# Designing a minibinder for holo-(acyl carrier protein) synthase 2

The target, holo-(acyl carrier protein) synthase 2 from Enterobacteriaceae, possibly one domain of it: MATHFARGILKDGHLLSVRLSSTSHNIARQLPAYRRTRYLASRALLAELLFMLYGISELPEIVTQKEGKPFFKDSHLPDFSIAYAGNIVGVALTTEGQCGLDMELLRVLRNTPQATMMEKLSIYQ

The starting 86-residue binder: QILFIVLAVERYGNGFVLRFRDPASEDDDPDELLLRVRIYLEYKDEEGRRYVLRFEFEFRDRPGDDTRQVSLIRADYFVAVVDDAQ

Here is the predicted structure of the unmutated complex.
């Protein structure tokens, strides 16, 4: 029983997977470009993680709901959560109950003492 | 091709084991980003008691085209029992 986290980089054409169905691609085509990139990237990351860990060749059907996170239609599959921070997409996957994922990018700037102080304060929240 | 980092947390005894490839060397790269990751896990034990775990990880992420590397620099966890064990 395990919980896994994986992250990838969001970039047009960068996170693609042959394990996505034509249905997934059709859904993506209906989205604005930046959401389309996020949609495809997150599904690709999830699909590749599932393949690597459990040998699942095609991303299983996902139920999308108005409220709450998406989930696999087959309740015997692991639970997952998707998050974004800047140009990074992350996926958590667990066989132990339910999971949530949160991500935050922090930047450290080292120039002048004044600028450094301000940037450090913004990083740790 | 997908390049990604995988981190695993497994239950072991009355605690958890973290599996991540070796911690990378620490650098003072001014362009370096710190990625903070929180994973919330809700589960039940054998007796139906509910737990909420929060894992926190911090990764150092170095920018680069094809060799972007990530170092794990902090890992913590916190646990709470949920009263409602219906």

The binder's first strand pairs with the target's Thr3–Arg7 and rests against its helical Leu45, Glu48, Leu49 and Met52. Its third strand runs along the target's Gln98–Leu106. Structures and changes in binding alike are predictions, not measurements.

Every mutation is in the binder, and each variant is compared with the reference, the best design so far.

## 1. What comes of proline in place of Val9, alanine in place of Tyr40 and glutamate in place of Asp61?

Predicted binding hardly changes, though the binder shifts. Proline, lacking an amide hydrogen, loses the backbone bond to target Thr3. Ala40 keeps its backbone bond to target Gly100 without the ring's packing, while Glu61 preserves the salt bridge to target Arg7.

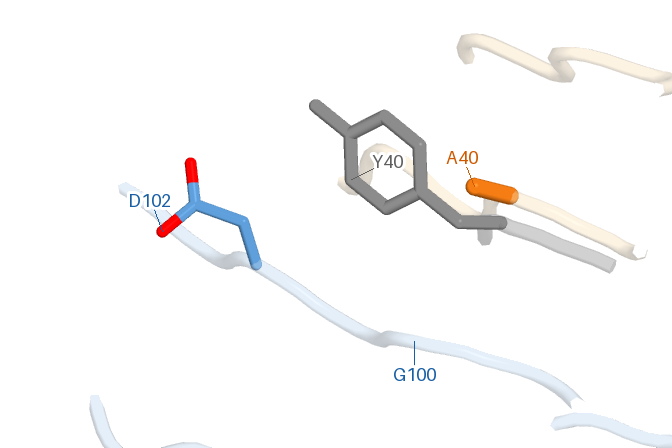
Alanine in place of Tyr40 by target Gly100 and Asp102, with the old side chain gray, the new orange and the target blue. These views use one predicted model apiece and draw its polar contacts as dashes; only those that persist from model to model count as bonds in the text.

## 2. What about glycine in place of Pro30, histidine in place of Arg38 and lysine in place of Arg68?

These are expected to hurt. His38 loses the salt bridge to target Asp102, and loop residue Gly30 stops grazing target Val108. Lys68 leaves target Ile9 and lies near the positive target Arg7, where repulsion may contribute.

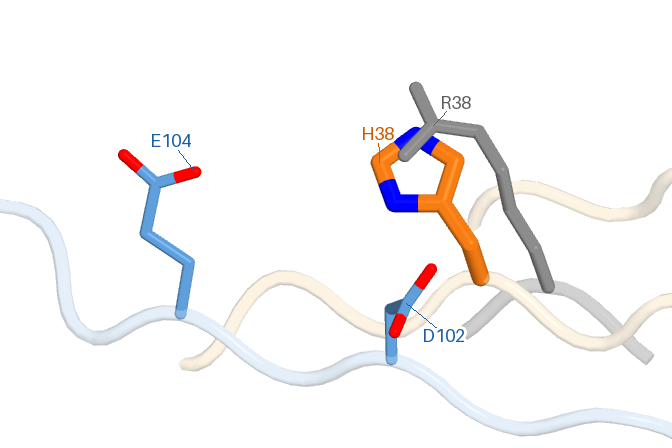
Histidine in place of Arg38, by target Asp102 and Glu104.

## 3. How do lysine in place of Glu10, aspartate in place of Leu41 and glutamine in place of Glu42 fare?

They are predicted to weaken binding. Leu41 packs against target Thr94 and Cys99, whereas aspartate turns to hydrogen-bond with target Thr3, perhaps a poor exchange for nonpolar packing. Lys10 meets target Ala2, and Gln42 keeps the backbone bond to target Gln98.

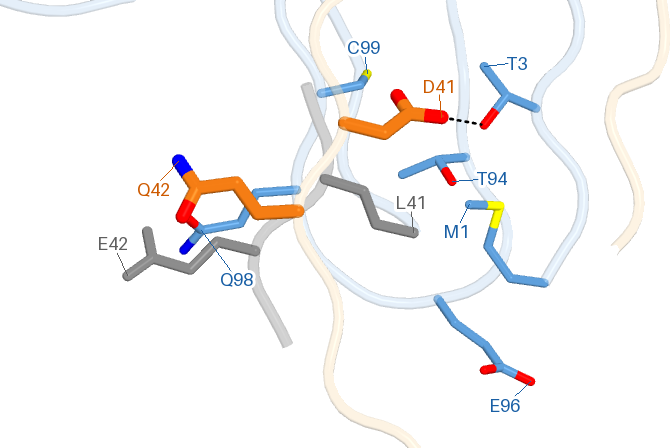
Aspartate in place of Leu41 and glutamine in place of Glu42, by target Thr3, Thr94, Gln98 and Cys99.

## 4. What follows from phenylalanine in place of Leu7, methionine in place of Arg11 and glutamate in place of Leu35?

The trio is expected to hurt badly, and the model cannot place the binder reliably. In the reference, Leu35 lies against target Ile88, Met103 and Leu105. A charge plausibly suits that greasy patch poorly, though the other mutations may share the blame.

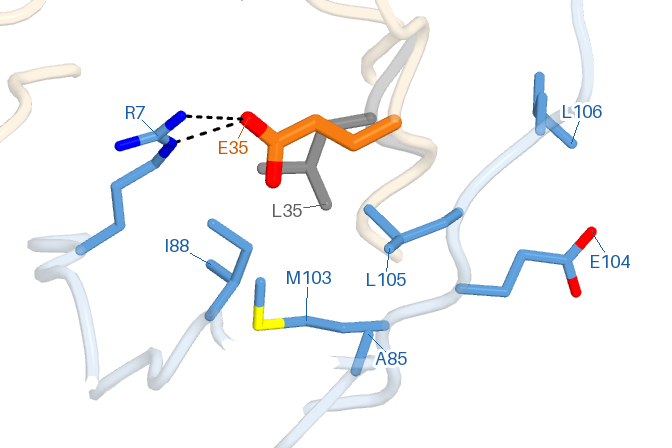
Glutamate in place of Leu35, by target Ile88, Met103 and Leu105.

## 5. What about methionine in place of Arg11, asparagine in place of Arg38 and glutamate in place of Arg68?

Predicted binding holds steady. The salt bridges to target Glu96 and Asp102 go, as does the loop's contact with target Ile9. Met11 still packs against Glu96 and Asn38 keeps its backbone bond, so neither bridge appears essential.

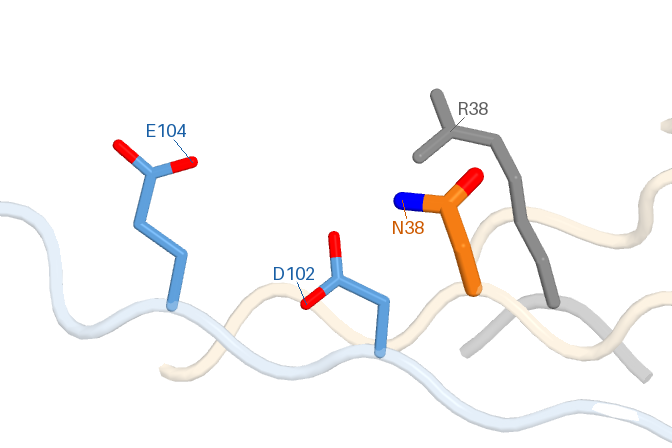
Asparagine in place of Arg38, by target Asp102 and Glu104.

## 6. Do valine in place of Ile5, phenylalanine in place of Glu42 and tyrosine in place of Phe59 matter?

Together they leave predicted binding much the same. Phe42 adds packing against target Gln98 and Cys99, while Val5 loses the backbone bond to target Arg7, so gain and loss may cancel. Tyr59 keeps a ring against target Phe5.

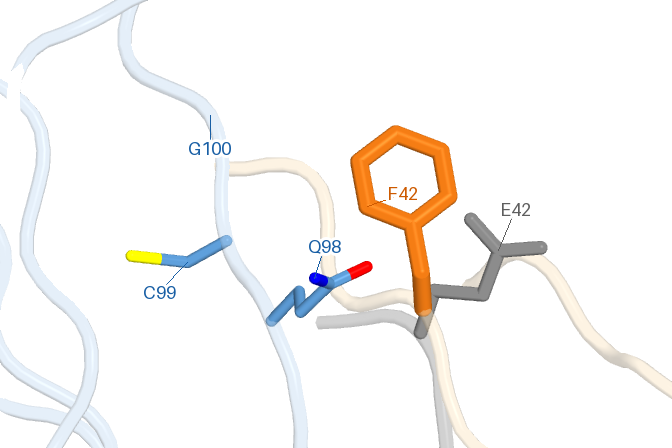
Phenylalanine in place of Glu42, by target Gln98, Cys99 and Gly100.

## 7. What happens with glutamate in place of Arg11, leucine in place of Arg38 and threonine in place of Ile39?

Binding is predicted to weaken sharply, with no trustworthy arrangement of the complex. Going by the reference, Glu11 would face the negative target Glu96, Leu38 could not pair with target Asp102's charge, and Thr39 would offer target Phe5 less nonpolar surface.

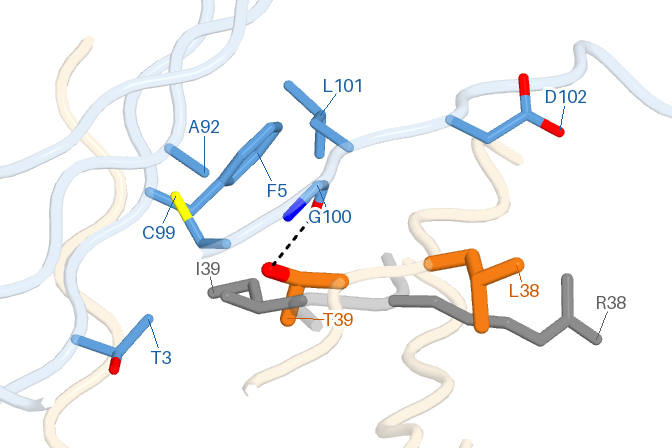
Leucine in place of Arg38 and threonine in place of Ile39, by target Phe5, Ala92 and Asp102.

## 8. And tyrosine in place of Leu7, isoleucine in place of Glu10 and threonine in place of Arg68?

No real change is expected, although the binder moves. Tyr7 retains the backbone bond to target Phe5, which needs no particular side chain. Ile10 only brushes target Ala2, and Thr68 leaves target Ile9 to graze Arg7.

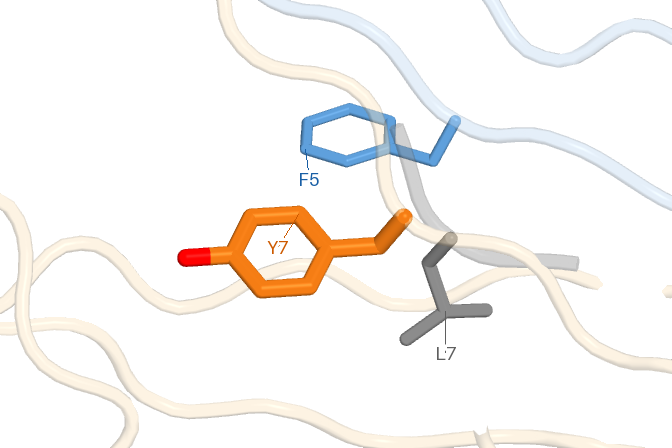
Tyrosine in place of Leu7, by target Phe5.

## 9. How do valine in place of Leu34, valine in place of Leu41 and glutamine in place of Glu42 fare?

They are predicted to boost binding greatly, and this variant becomes the reference. Val34 extends its packing from target Leu106 to Val108, and Gln42 keeps its backbone bond. Val41 touches the target only lightly, but nearby binder Ile39 and Phe55 now reach target Thr3, with Ile39 also meeting Ala92. Strand-favoring valines may seat the third strand better, though no mutation is tested alone.

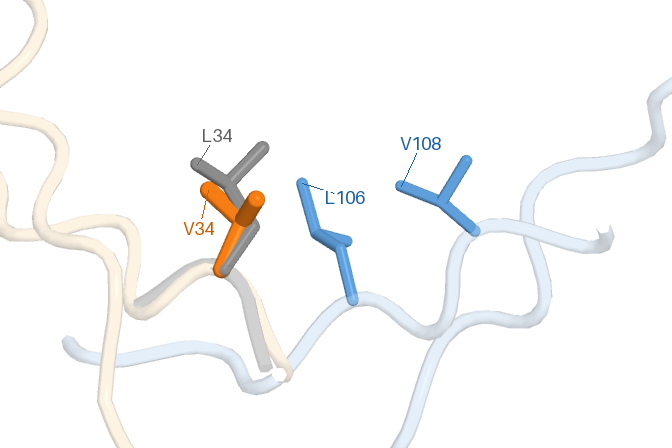
Valine in place of Leu34, by target Leu106 and Val108.

## 10. What comes of proline in place of Ile2, serine in place of Glu10 and isoleucine in place of Val34?

The variant is predicted to diminish binding. Ile34 keeps valine's contacts, Ser10 remains peripheral, and Pro2 trades target Ala44 for Glu48. These modest changes explain little, but the binder shifts and its Ile39 and Phe55 leave target Thr3.

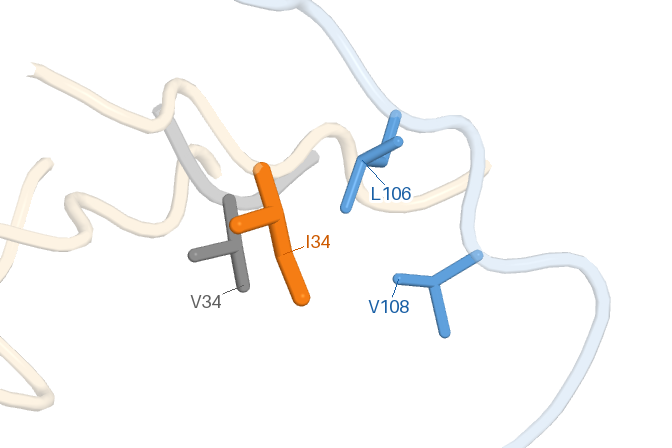
Isoleucine in place of Val34, by target Leu106 and Val108.

## 11. What about histidine in place of Arg11, tyrosine in place of Asp29 and asparagine in place of Leu53?

These are expected to hurt. His11 loses the salt bridge to target Glu96 and a backbone bond to target Met1, while Asn53 no longer grazes Glu96. In the loop, Tyr29 gains a hydrogen bond to target Asn87. Binder Ile39 and Phe55 again leave target Thr3, which may matter more than the bridge.

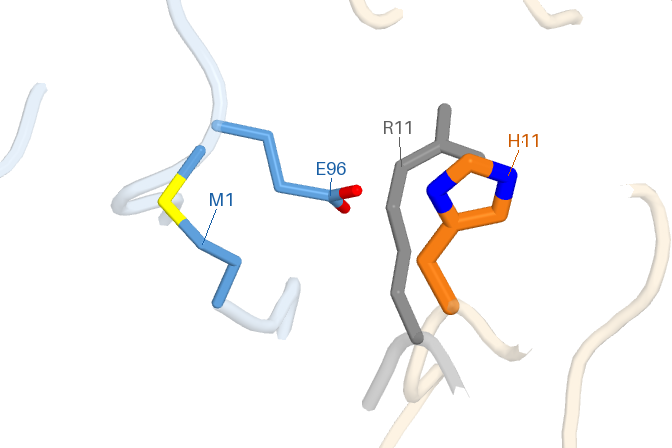
Histidine in place of Arg11, by target Met1 and Glu96.

## 12. What do arginine in place of Phe4, methionine in place of Leu7 and isoleucine in place of Val70 do?

Predicted binding stays about level. Arg4 abandons target Leu45, Glu48 and Met52, but the binder shifts and its Leu3 takes over Glu48 and Met52, possibly compensating. Met7 adds packing against target Phe5, and Ile70 still only skims target Arg7.

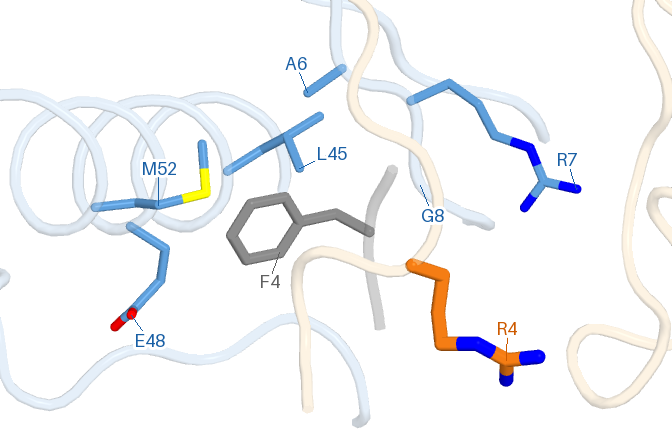
Arginine in place of Phe4, by target Leu45, Glu48 and Met52.

## 13. What follows from leucine in place of Phe4, leucine in place of Arg38 and glutamine in place of Ile39?

They are predicted to diminish binding severely. On the target helix, Leu4 reaches only Leu45. Leu38 loses the reference's salt bridge to target Glu104. Gln39 hydrogen-bonds to the backbone of target His4 but leaves Phe5, suggesting, as with threonine, that this spot prefers a nonpolar group.

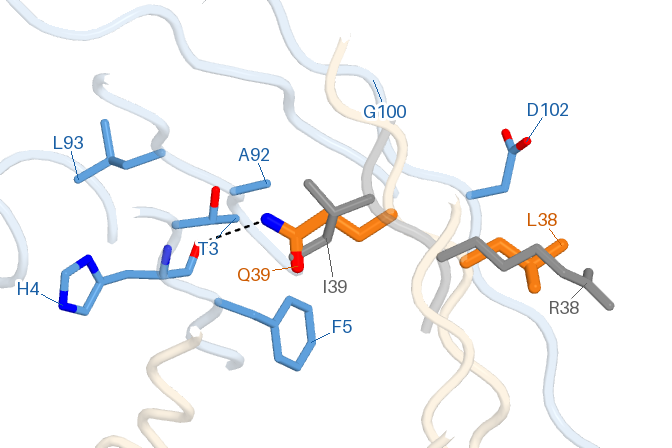
Glutamine in place of Ile39 and leucine in place of Arg38, by target His4, Phe5, Ala92 and Asp102.

## 14. And glutamate in place of Leu7, serine in place of Val37 and glutamine in place of Asp61?

This set is expected to hurt greatly. Glu7 loses the backbone bond to target Phe5, small, polar Ser37 loses target Met103, and neutral Gln61 cannot form the salt bridge to target Arg7. The binder shifts and its Ile5 also releases Arg7, so the first strand's pairing seems to fray.

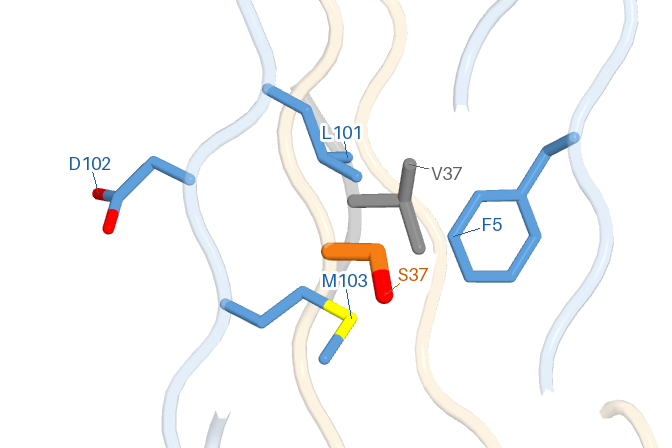
Serine in place of Val37, by target Phe5 and Met103.

## 15. How do histidine in place of Asp31, tyrosine in place of Leu35 and glutamate in place of Asp61 fare?

They are predicted to strengthen binding, making this the new reference. Asp31 has no lasting contact, whereas His31 packs against target Val108, Leu109 and Arg110, and neighboring binder Glu32 gains a backbone bond to Leu109. Tyr35 covers the same greasy patch as leucine, and Glu61 retains the bridge to target Arg7. The lengthened strand pairing is a plausible source of the gain.

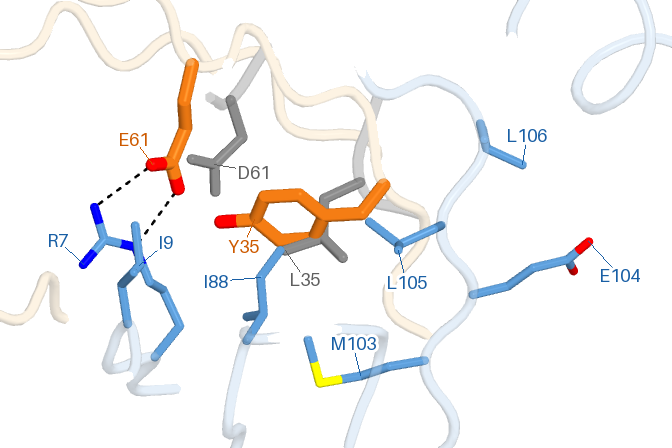
Tyrosine in place of Leu35 and glutamate in place of Asp61, by target Arg7, Ile88, Met103 and Leu105.

## 16. What happens with histidine in place of Ala8, asparagine in place of Val41 and phenylalanine in place of Glu61?

Binding is predicted to weaken greatly. His8 packs against target His4, and Asn41 hydrogen-bonds to target Thr3 and Thr94. Phe61 touches target Arg7 but cannot pair with its charge, and the binder shifts. The new contacts apparently fail to repay the lost bridge and nonpolar valine.

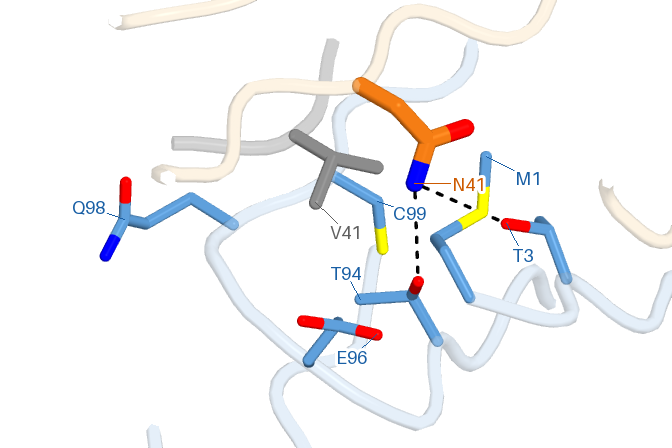
Asparagine in place of Val41, by target Thr3, Thr94 and Cys99.

## 17. Do leucine in place of Ile5, isoleucine in place of Val9 and arginine in place of Leu53 matter?

They are expected to hurt. Leu5 keeps its hold on target Arg7, Ile9 retains its backbone bond to target Thr3 but loses the packing, and position 53 stays out of contact. Elsewhere, binder Ile39 leaves target Ala92. The contacts offer no clear cause.

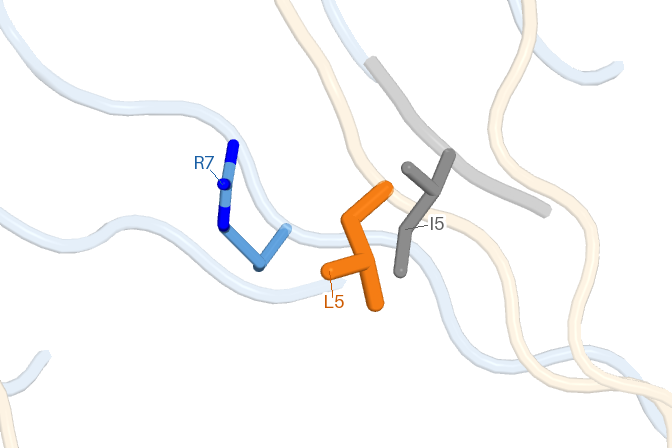
Leucine in place of Ile5, by target Arg7.

## 18. What about aspartate in place of Phe4, glutamine in place of Ala8 and arginine in place of Leu53?

These are predicted to diminish binding. Asp4 leaves the target helix for a salt bridge with target Arg7, Gln8 hydrogen-bonds to target His4, and Arg53 makes no lasting contact. Polar gains may not replace the ring's packing, although Arg53 appears in the previous variant too.

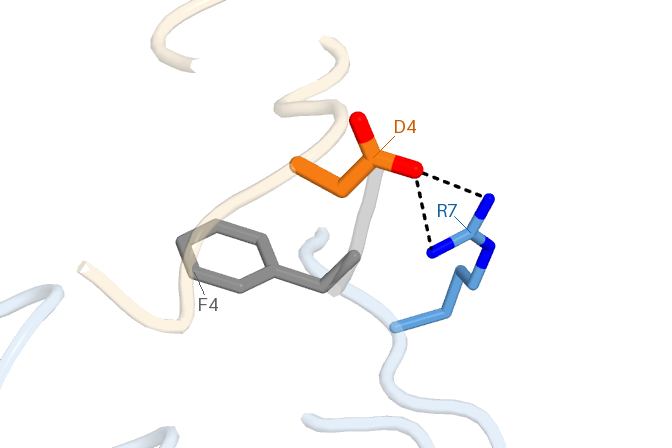
Aspartate in place of Phe4, by target Arg7, with the old binder overlaid on the new pose.

## What does this target want from a binder?

The best design is variant 15, carrying His31, Val34, Tyr35, Val41, Gln42 and Glu61. Its interface is modelled confidently, and it is predicted to bind far more strongly than the starting design.

Its sequence: QILFIVLAVERYGNGFVLRFRDPASEDDDPHELVYRVRIYVQYKDEEGRRYVLRFEFEFRERPGDDTRQVSLIRADYFVAVVDDAQ

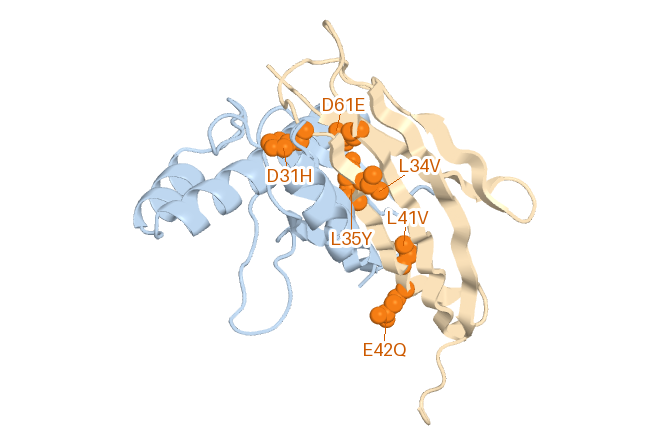
The final complex, with the target pale blue, the binder pale orange and side chains that differ from the start as orange spheres.

The predictions favor backbone pairing along both target strands, through binder positions 5, 7 and 9 and the even positions from 32 to 42, with His31 packing at the end. They favor nonpolar surface beside that pairing: Tyr35 or leucine against target Ile88, Met103 and Leu105, Val37 and Ile39 against target Phe5, and compact valines at 34 and 41. Phe4 and Val6 cover the target helix, though a neighbor can apparently stand in for Phe4. Position 61 appears to need an acid facing target Arg7, while the salt bridges from 11 and 38 seem more dispensable.

Since mutations come in groups, the cautions are inferences. The predictions disfavor charge at 35, polar side chains at 37, 39 and 41, leucine at 38 and loss of the acid at 61, even where a new hydrogen bond comes in exchange.